KhpA is a small bacterial RNA-binding protein. The site considered here is a mostly helical surface, with a hydrophobic patch bordered by lysines and arginines.

Target sequence: MEELLITLVTGLVEDKAAVQVQKDEPNEEGVTVYHIHVAADDMGRVIGKQGRIAKAIRTVMRAAAVRVGEKIQVDID

Starting minibinder, 88 residues: SEEEEYEKQMEKFKKILKELLEKLERANADGLSKEEQKALRKFLKFITKVLDAPELDEEDIEKEFESNPELQKGGELMFELFEKVLNQ

This is the structural model for those sequences.
Amino acid sequence: MEELLITLVTGLVEDKAAVQVQKDEPNEEGVTVYHIHVAADDMGRVIGKQGRIAKAIRTVMRAAAVRVGEKIQVDID
Amino acid sequence: SEEEEYEKQMEKFKKILKELLEKLERANADGLSKEEQKALRKFLKFITKVLDAPELDEEDIEKEFESNPELQKGGELMFELFEKVLNQ
């Protein structure tokens, strides 16, 4: 899960070394939150116009989550 | 212009997805049926639709995904193949 998120995001950013993923423990609703951190100058590259790239990234990750049986959320910050 | 930069970034993401799926297919060429290849390509088309349709909110996207077993198979297979490539 983390590796897929990193692969998608590192392809979009200029500062690949700044990309970090943090996985939280599942919350009370059983949702696992994945936090992806990028350099400030790369934030717009990952979010895209009207959040369209972020929405697509979340869709890819949610599809992958079905295979591992996880409910997930992706936070880009 | 800002609009040109956004469009370049959108095309970059589409290229990343296409190249990822082609890499996964190539690495597993002997193991993929025609139905599996179709499911992967349908999944790529679905993500491209999500990217190109700002009017679709995440709830609409989730409903379409959950109602389509072939899309679900494509997404699961994409991750299965991704895991296989990571473990090489």

The binder's helix 1 lies against target L12, I53 and K49, while helices 2 and 3 follow the target helix from R52 to V66. Binder helix 4 covers target L4, A64 and R67.

Nothing here is measured: both the structures and the effects on binding are computed predictions. Each trial applies substitutions to the parent, meaning the best design so far, and they carry forward only if they improve on it. Substitutions always refer to the binder.

Trial 1 is Y6D+F13L+E62V. Binder Y6 rests on target K49, F13 sits among target L12, I53, A56 and I57, and E62 has no lasting contact. Under these substitutions, predicted affinity moves downward. D6 hydrogen-bonds to the backbone of target K49 and V62 meets target R62, but L13 reaches only target L8 and A56. The smaller leucine may fill the patch less well, though the three changes cannot be separated.

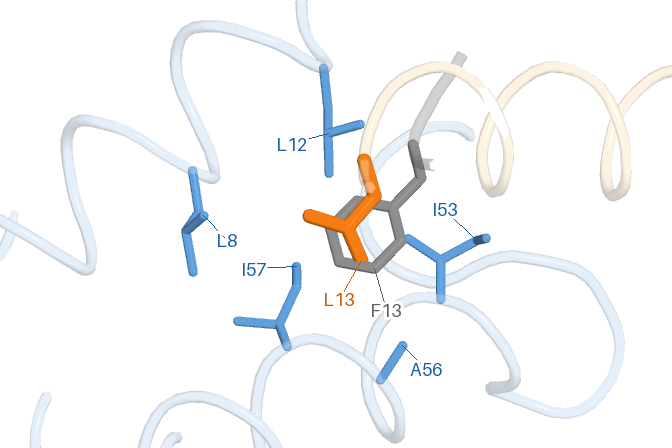
F13L beside target L8, L12, I53, A56 and I57, with the old side chain gray, the new one orange and target residues blue. Dashes in these pictures mark polar contacts in a single prediction; the discussion ignores those that don't recur across predictions.

Trial 2, F13L+E59A, pairs the same change in the hydrophobic patch with one that lies off the interface. This sequence is predicted to bind the target more loosely. L13 again gives up target L12, I53 and I57, making the missing ring the likelier cause in this parent.

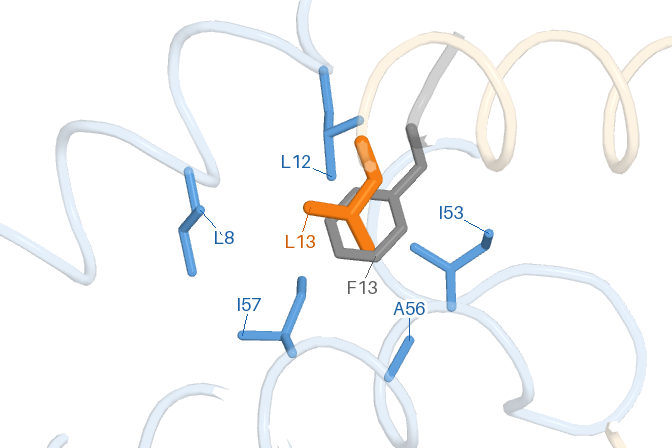
F13L among target L8, L12, I53, A56 and I57.

Trial 3 is M10T+F43L+E76A. Binder M10 touches target R52 and I53, F43 touches target A63, and E76 lies against target V66 and R67. In the prediction, this variant performs better than the parent and replaces it. T10 and L43 only graze the target, A76 keeps the glutamate's partners, and binder M78 gains target A64. Trimming bulk may let the helices settle more comfortably, but no single substitution can take the credit.

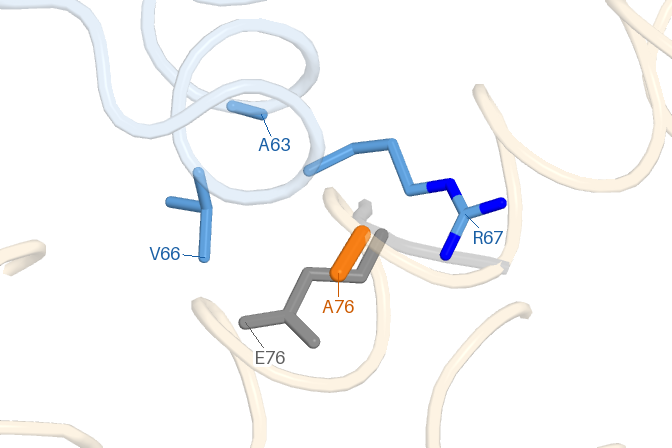
E76A near target A63, V66 and R67.

Trial 4 is Y6D+D57T+E66D. Of the old residues, only Y6 steadily engages the target, at G48 and K49. The combination likely favors complex formation, and it carries forward. D6 hydrogen-bonds to the backbone of target K49 and forms a salt bridge with target R52. An acid plausibly suits this basic edge. In trial 1, D6 lacked that bridge and came with F13L, which may explain the different result.

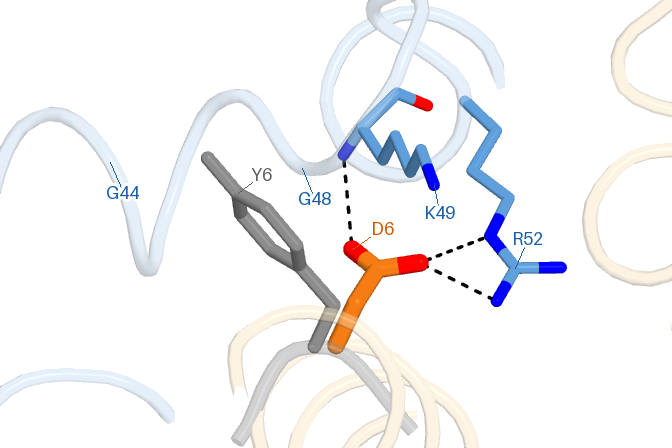
Y6D beside target G48, K49 and R52.

Trial 5, E58Y+F82V, replaces a glutamate paired with target R58 and a ring lying on target E3 and L4. Computed affinity falls. Y58 still touches target R58 but cannot pair with its charge, and V82 retains only target L4. Either loss could be responsible.

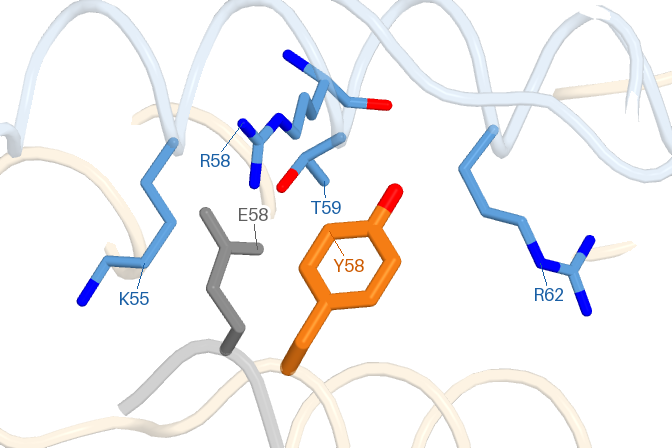
E58Y near target K55, R58, T59 and R62.

Trial 6 is Q9N+T10A. Binder Q9 hydrogen-bonds to the backbone of target L12 and R45, and T10 to target R52. The new sequence is predicted to bind more tightly and becomes the parent. Those hydrogen bonds disappear: N9 simply leans on target R45, and A10 skims target R52 and I53. Binder L51 gains packing against target R52, so shorter side chains may ease the fit, but the contacts explain this only weakly.

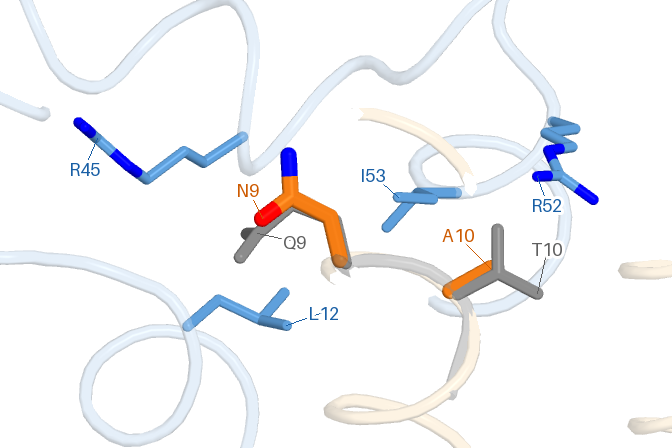
Q9N+T10A with target L12, R45, R52 and I53.

Trial 7 is E7Q+E70S+F79M. Binder E7 forms a salt bridge with target R52, E70 is off the interface, and F79 nestles among target M1, L4, A64, R67 and V68. The modelled variant performs on par with the parent, which stays. Q7 hydrogen-bonds to target R52, while M79 keeps target M1, A64 and R67. Both seem to preserve enough of the original chemistry.

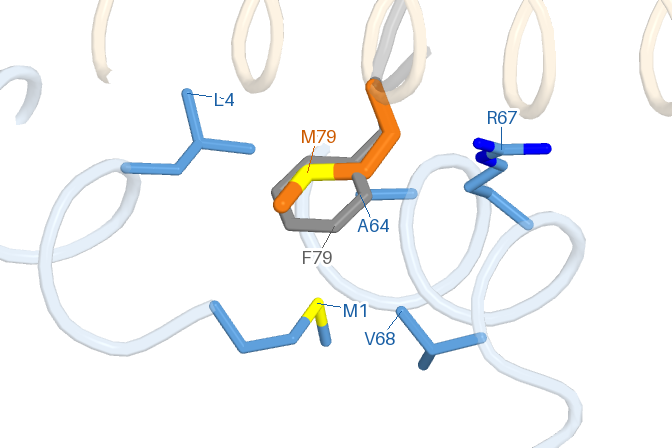
F79M among target M1, L4, A64, R67 and V68.

Trial 8, E59A+F79M, changes the same ring along with a glutamate that has no target partner. The pair likely leaves complex formation unaffected and is not kept. M79 again loses target L4 and V68, while binder M78 shifts from target L4 to V60. A flexible hydrophobic side chain appears to be an adequate stand-in at position 79.

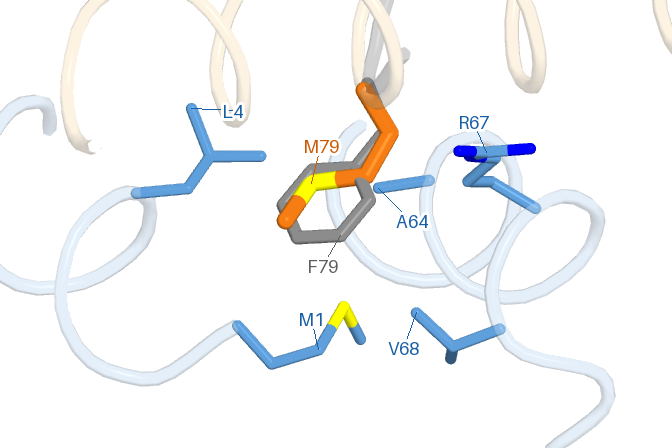
F79M with target M1, L4, A64, R67 and V68 around it.

Trial 9 is E7H+L43I+E80D. Binder E7 pairs with target R52, L43 brushes target A63, and E80 lies along target R67. Predicted affinity moves sharply downward. Although I43 settles against target A63 and D80 gains a salt bridge to target R67, H7 hardly reaches target R52. Losing the polar link that glutamine preserved may matter, as may binder I47 slipping off target T59.

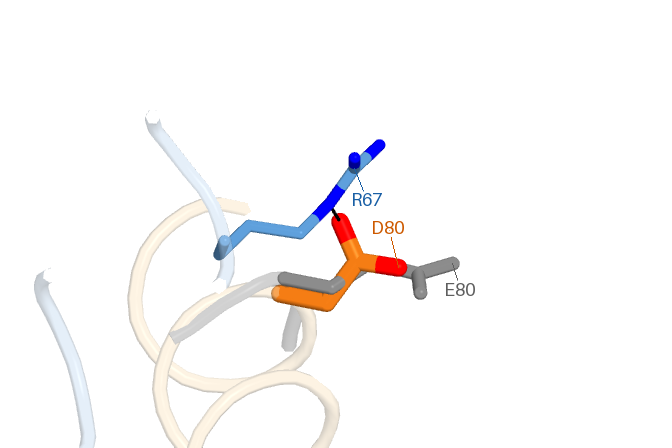
E80D next to target R67.

Trial 10 is D6T+F13W+F65Y. Binder D6 holds target K49 and R52, F13 covers target L8, L12, A56 and I57, and F65 touches target A63 and V66. This sequence is expected to bind far more loosely. T6 loses the salt bridge and backbone hydrogen bond, and Y65 loses target V66. W13 adds target I53 and V60, but its wider reach apparently cannot compensate, and its bulk may itself be a strain.

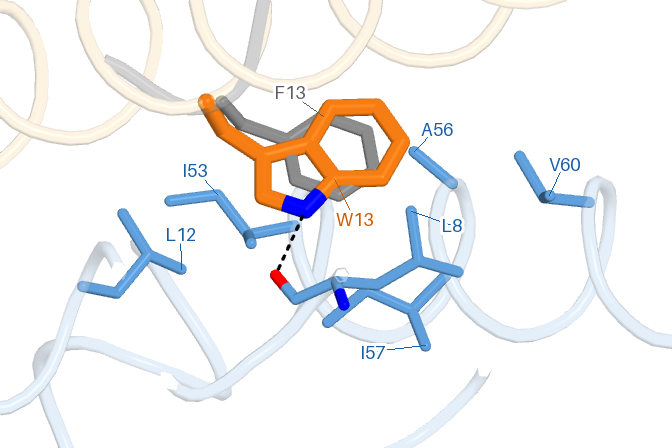
F13W among target L8, L12, I53, A56, I57 and V60.

Trial 11 is K8R+N9Q+G74A. Binder N9 rests on target R45, while K8 and G74 have no stable contacts. The variant is predicted to perform worse than the parent. Q9 recovers its hydrogen bonds to the backbone of target L12 and R45, so the contacts do not explain the decline. It fits a preference for asparagine, though the other two substitutions could act within the binder.

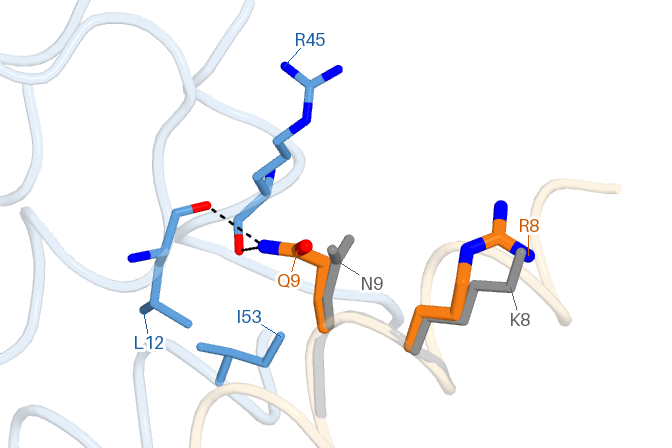
N9Q+K8R with target L12, R45 and I53.

Trial 12 is D6Q+V50M+F82T. Binder D6 engages target K49 and R52, V50 touches target K55, and F82 covers target E3 and L4. Together, the substitutions likely disfavor complex formation strongly. Q6 keeps the backbone hydrogen bond but loses the salt bridge, and T82 retains only target L4. M50 spreads onto target A56 and T59. Weaker charge pairing is one plausible cause, since binder E3 also loses its bridge to target K49.

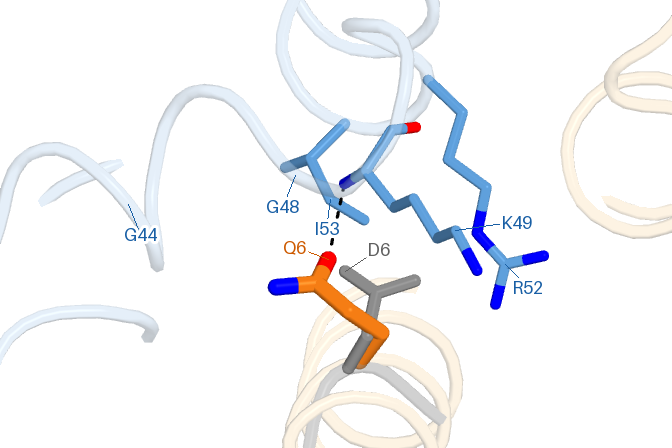
D6Q near target G48, K49, R52 and I53.

Trial 13, E7Q+F13L, alters a salt bridge to target R52 and the ring over target L8, L12, A56 and I57. Predicted affinity stays about where it was, so the parent is retained. Q7 again hydrogen-bonds to target R52, while L13 makes only glancing contacts. Why leucine is tolerated here, unlike in trial 2, is not evident from the contacts.

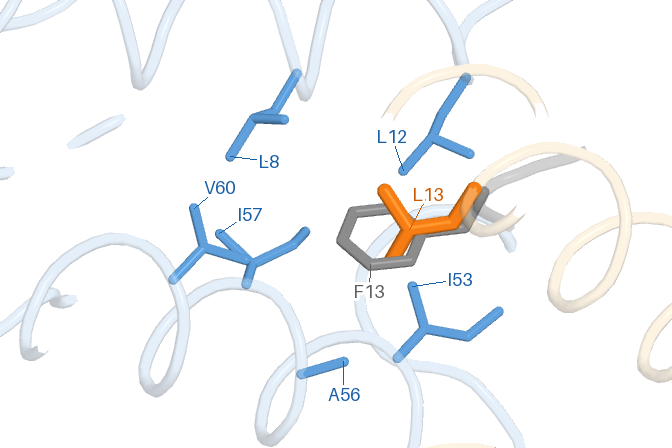
F13L with target L8, L12, I53, A56, I57 and V60.

Trial 14 is E7W+I47Q+F79H. Binder E7 pairs with target R52, I47 lies on target T59 and V60, and F79 fills the pocket around target A64. The sequence is predicted to bind much more loosely. W7 scarcely meets target R52, Q47 keeps the isoleucine's neighbors, and H79 loses target L4 and V68 while hydrogen-bonding to the backbone of target A64. Placing polar groups against largely hydrophobic surface probably adds to the cost of the lost salt bridge.

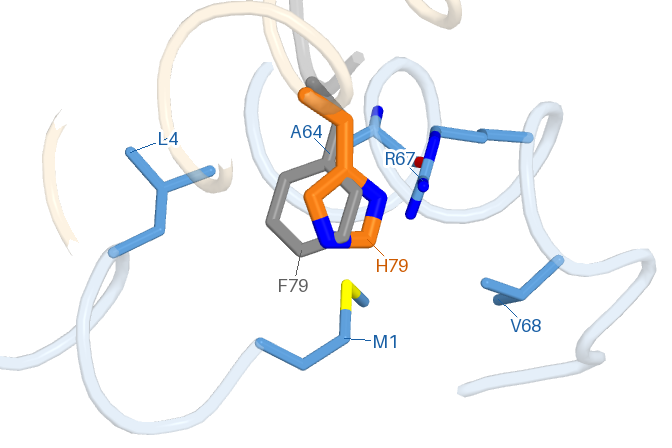
F79H among target M1, L4, A64, R67 and V68.

Trial 15, Q72L+M78E+F79Y, falls entirely in binder helix 4. Q72 touches target V66, while M78 and F79 share target L4 and A64. The modelled variant performs far worse than the parent. L72 adds target A63 and R67, but E78 leaves its hydrophobic partners to pair with target R67, and Y79 keeps only target V68. Burying a charge is costly, so E78 may be pushing the helix into a poorer position.

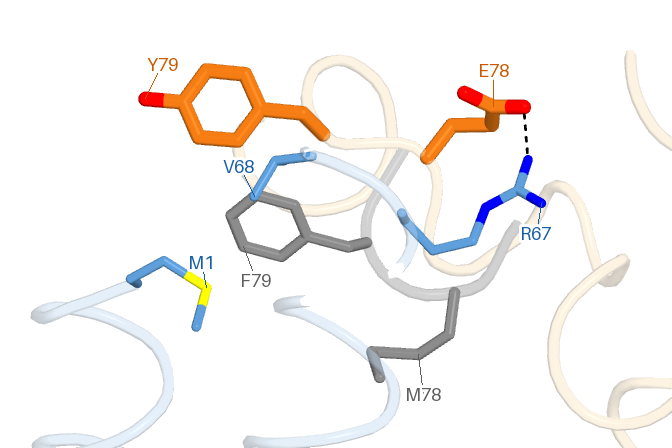
F79Y+M78E with target M1, R67 and V68, the old binder overlaid on the new pose.

Trial 16 is D6E+N9Q+F13L. Binder D6 holds target K49 and R52, N9 touches target R45, and F13 spans the hydrophobic patch. This set likely disfavors complex formation. E6 preserves the aspartate's interactions and Q9 regains its backbone hydrogen bonds, but L13 holds only target L12, and binder E3 loses its bridge to target K49. Those losses may contribute, as may N9Q, which is shared with trial 11.

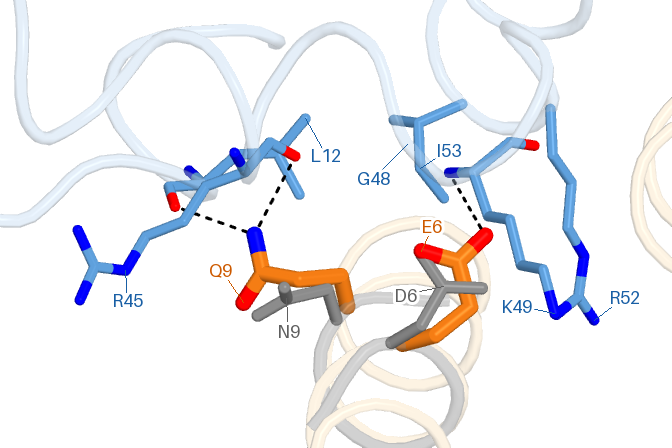
D6E+N9Q near target L12, R45, K49 and R52.

Trial 17 is L56E+E80Y+F82R. The backbone of binder L56 hydrogen-bonds to target K55, E80 touches target R67, and F82 lies on target E3 and L4. Computed affinity drops steeply. E56 keeps the backbone bond, but Y80 has no lasting contact and R82 merely brushes target M1. The loosened hold of helix 4 is the likeliest explanation.

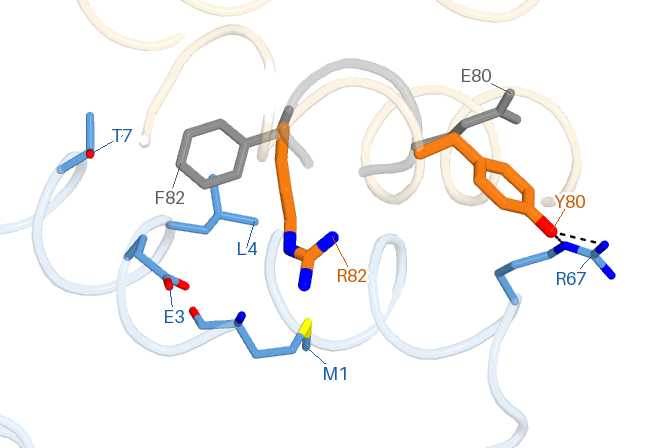
F82R+E80Y with target M1, E3, L4 and R67.

Trial 18 is E3M+L20I+E58D. Binder E3 pairs with target K49, L20 grazes target L4, and E58 bridges target R58 and R62. The variant is expected to perform worse than the parent. I20 picks up target T7, but M3 cannot form a salt bridge and the shorter D58 reaches only target R58. Reduced charge pairing probably accounts for the decline.

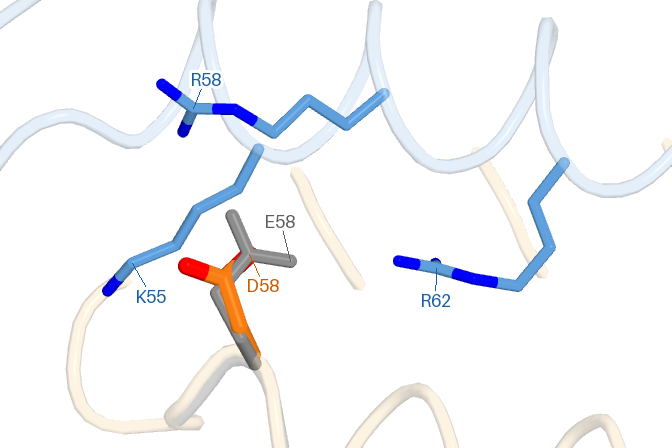
E58D near target K55, R58 and R62.

The best design overall is the one from trial 6. It carries Y6D+Q9N+M10A+F43L+D57T+E66D+E76A, with position 10 having passed through threonine. It is predicted to bind far better than the start, and its interface is modelled with confidence.

Final sequence: SEEEEDEKNAEKFKKILKELLEKLERANADGLSKEEQKALRKLLKFITKVLDAPELTEEDIEKEFDSNPELQKGGALMFELFEKVLNQ

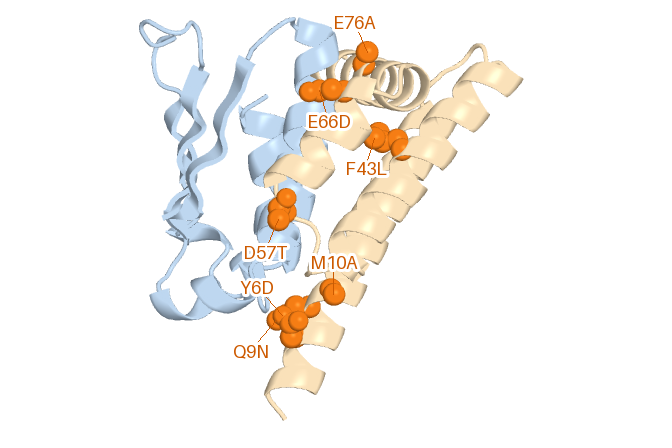
The final complex, with the target pale blue, the binder pale orange and side chains that differ from the start as orange spheres.

Against KhpA, the predictions favor a binder that covers the hydrophobic patch and meets its basic border with acids. Binder E3 pairs with target K49, D6 and E7 with target R52, E58 and E62 with the target's R58 and R62 region, and E83 with target R67. Aspartate is the favored choice at position 6 and glutamate at 58. Position 7 tolerates glutamine, which keeps a hydrogen bond, whereas variants carrying histidine or tryptophan there fare badly.

The hydrophobic contact rests on binder F13, I16, I47, L51, F65, M78, F79 and F82. Phenylalanine is the safest choice at 13 and 82, while methionine can also serve at 79. The favored design has smaller side chains than the start at 9, 10, 43 and 76, even at the price of some hydrogen bonds.

The predictions argue against polar or charged residues at 47, 78, 79 and 82, tryptophan at 13, and removing the acids at 3, 6 and 58. Because the substitutions come in groups, each of these preferences is an inference from how the combinations fare.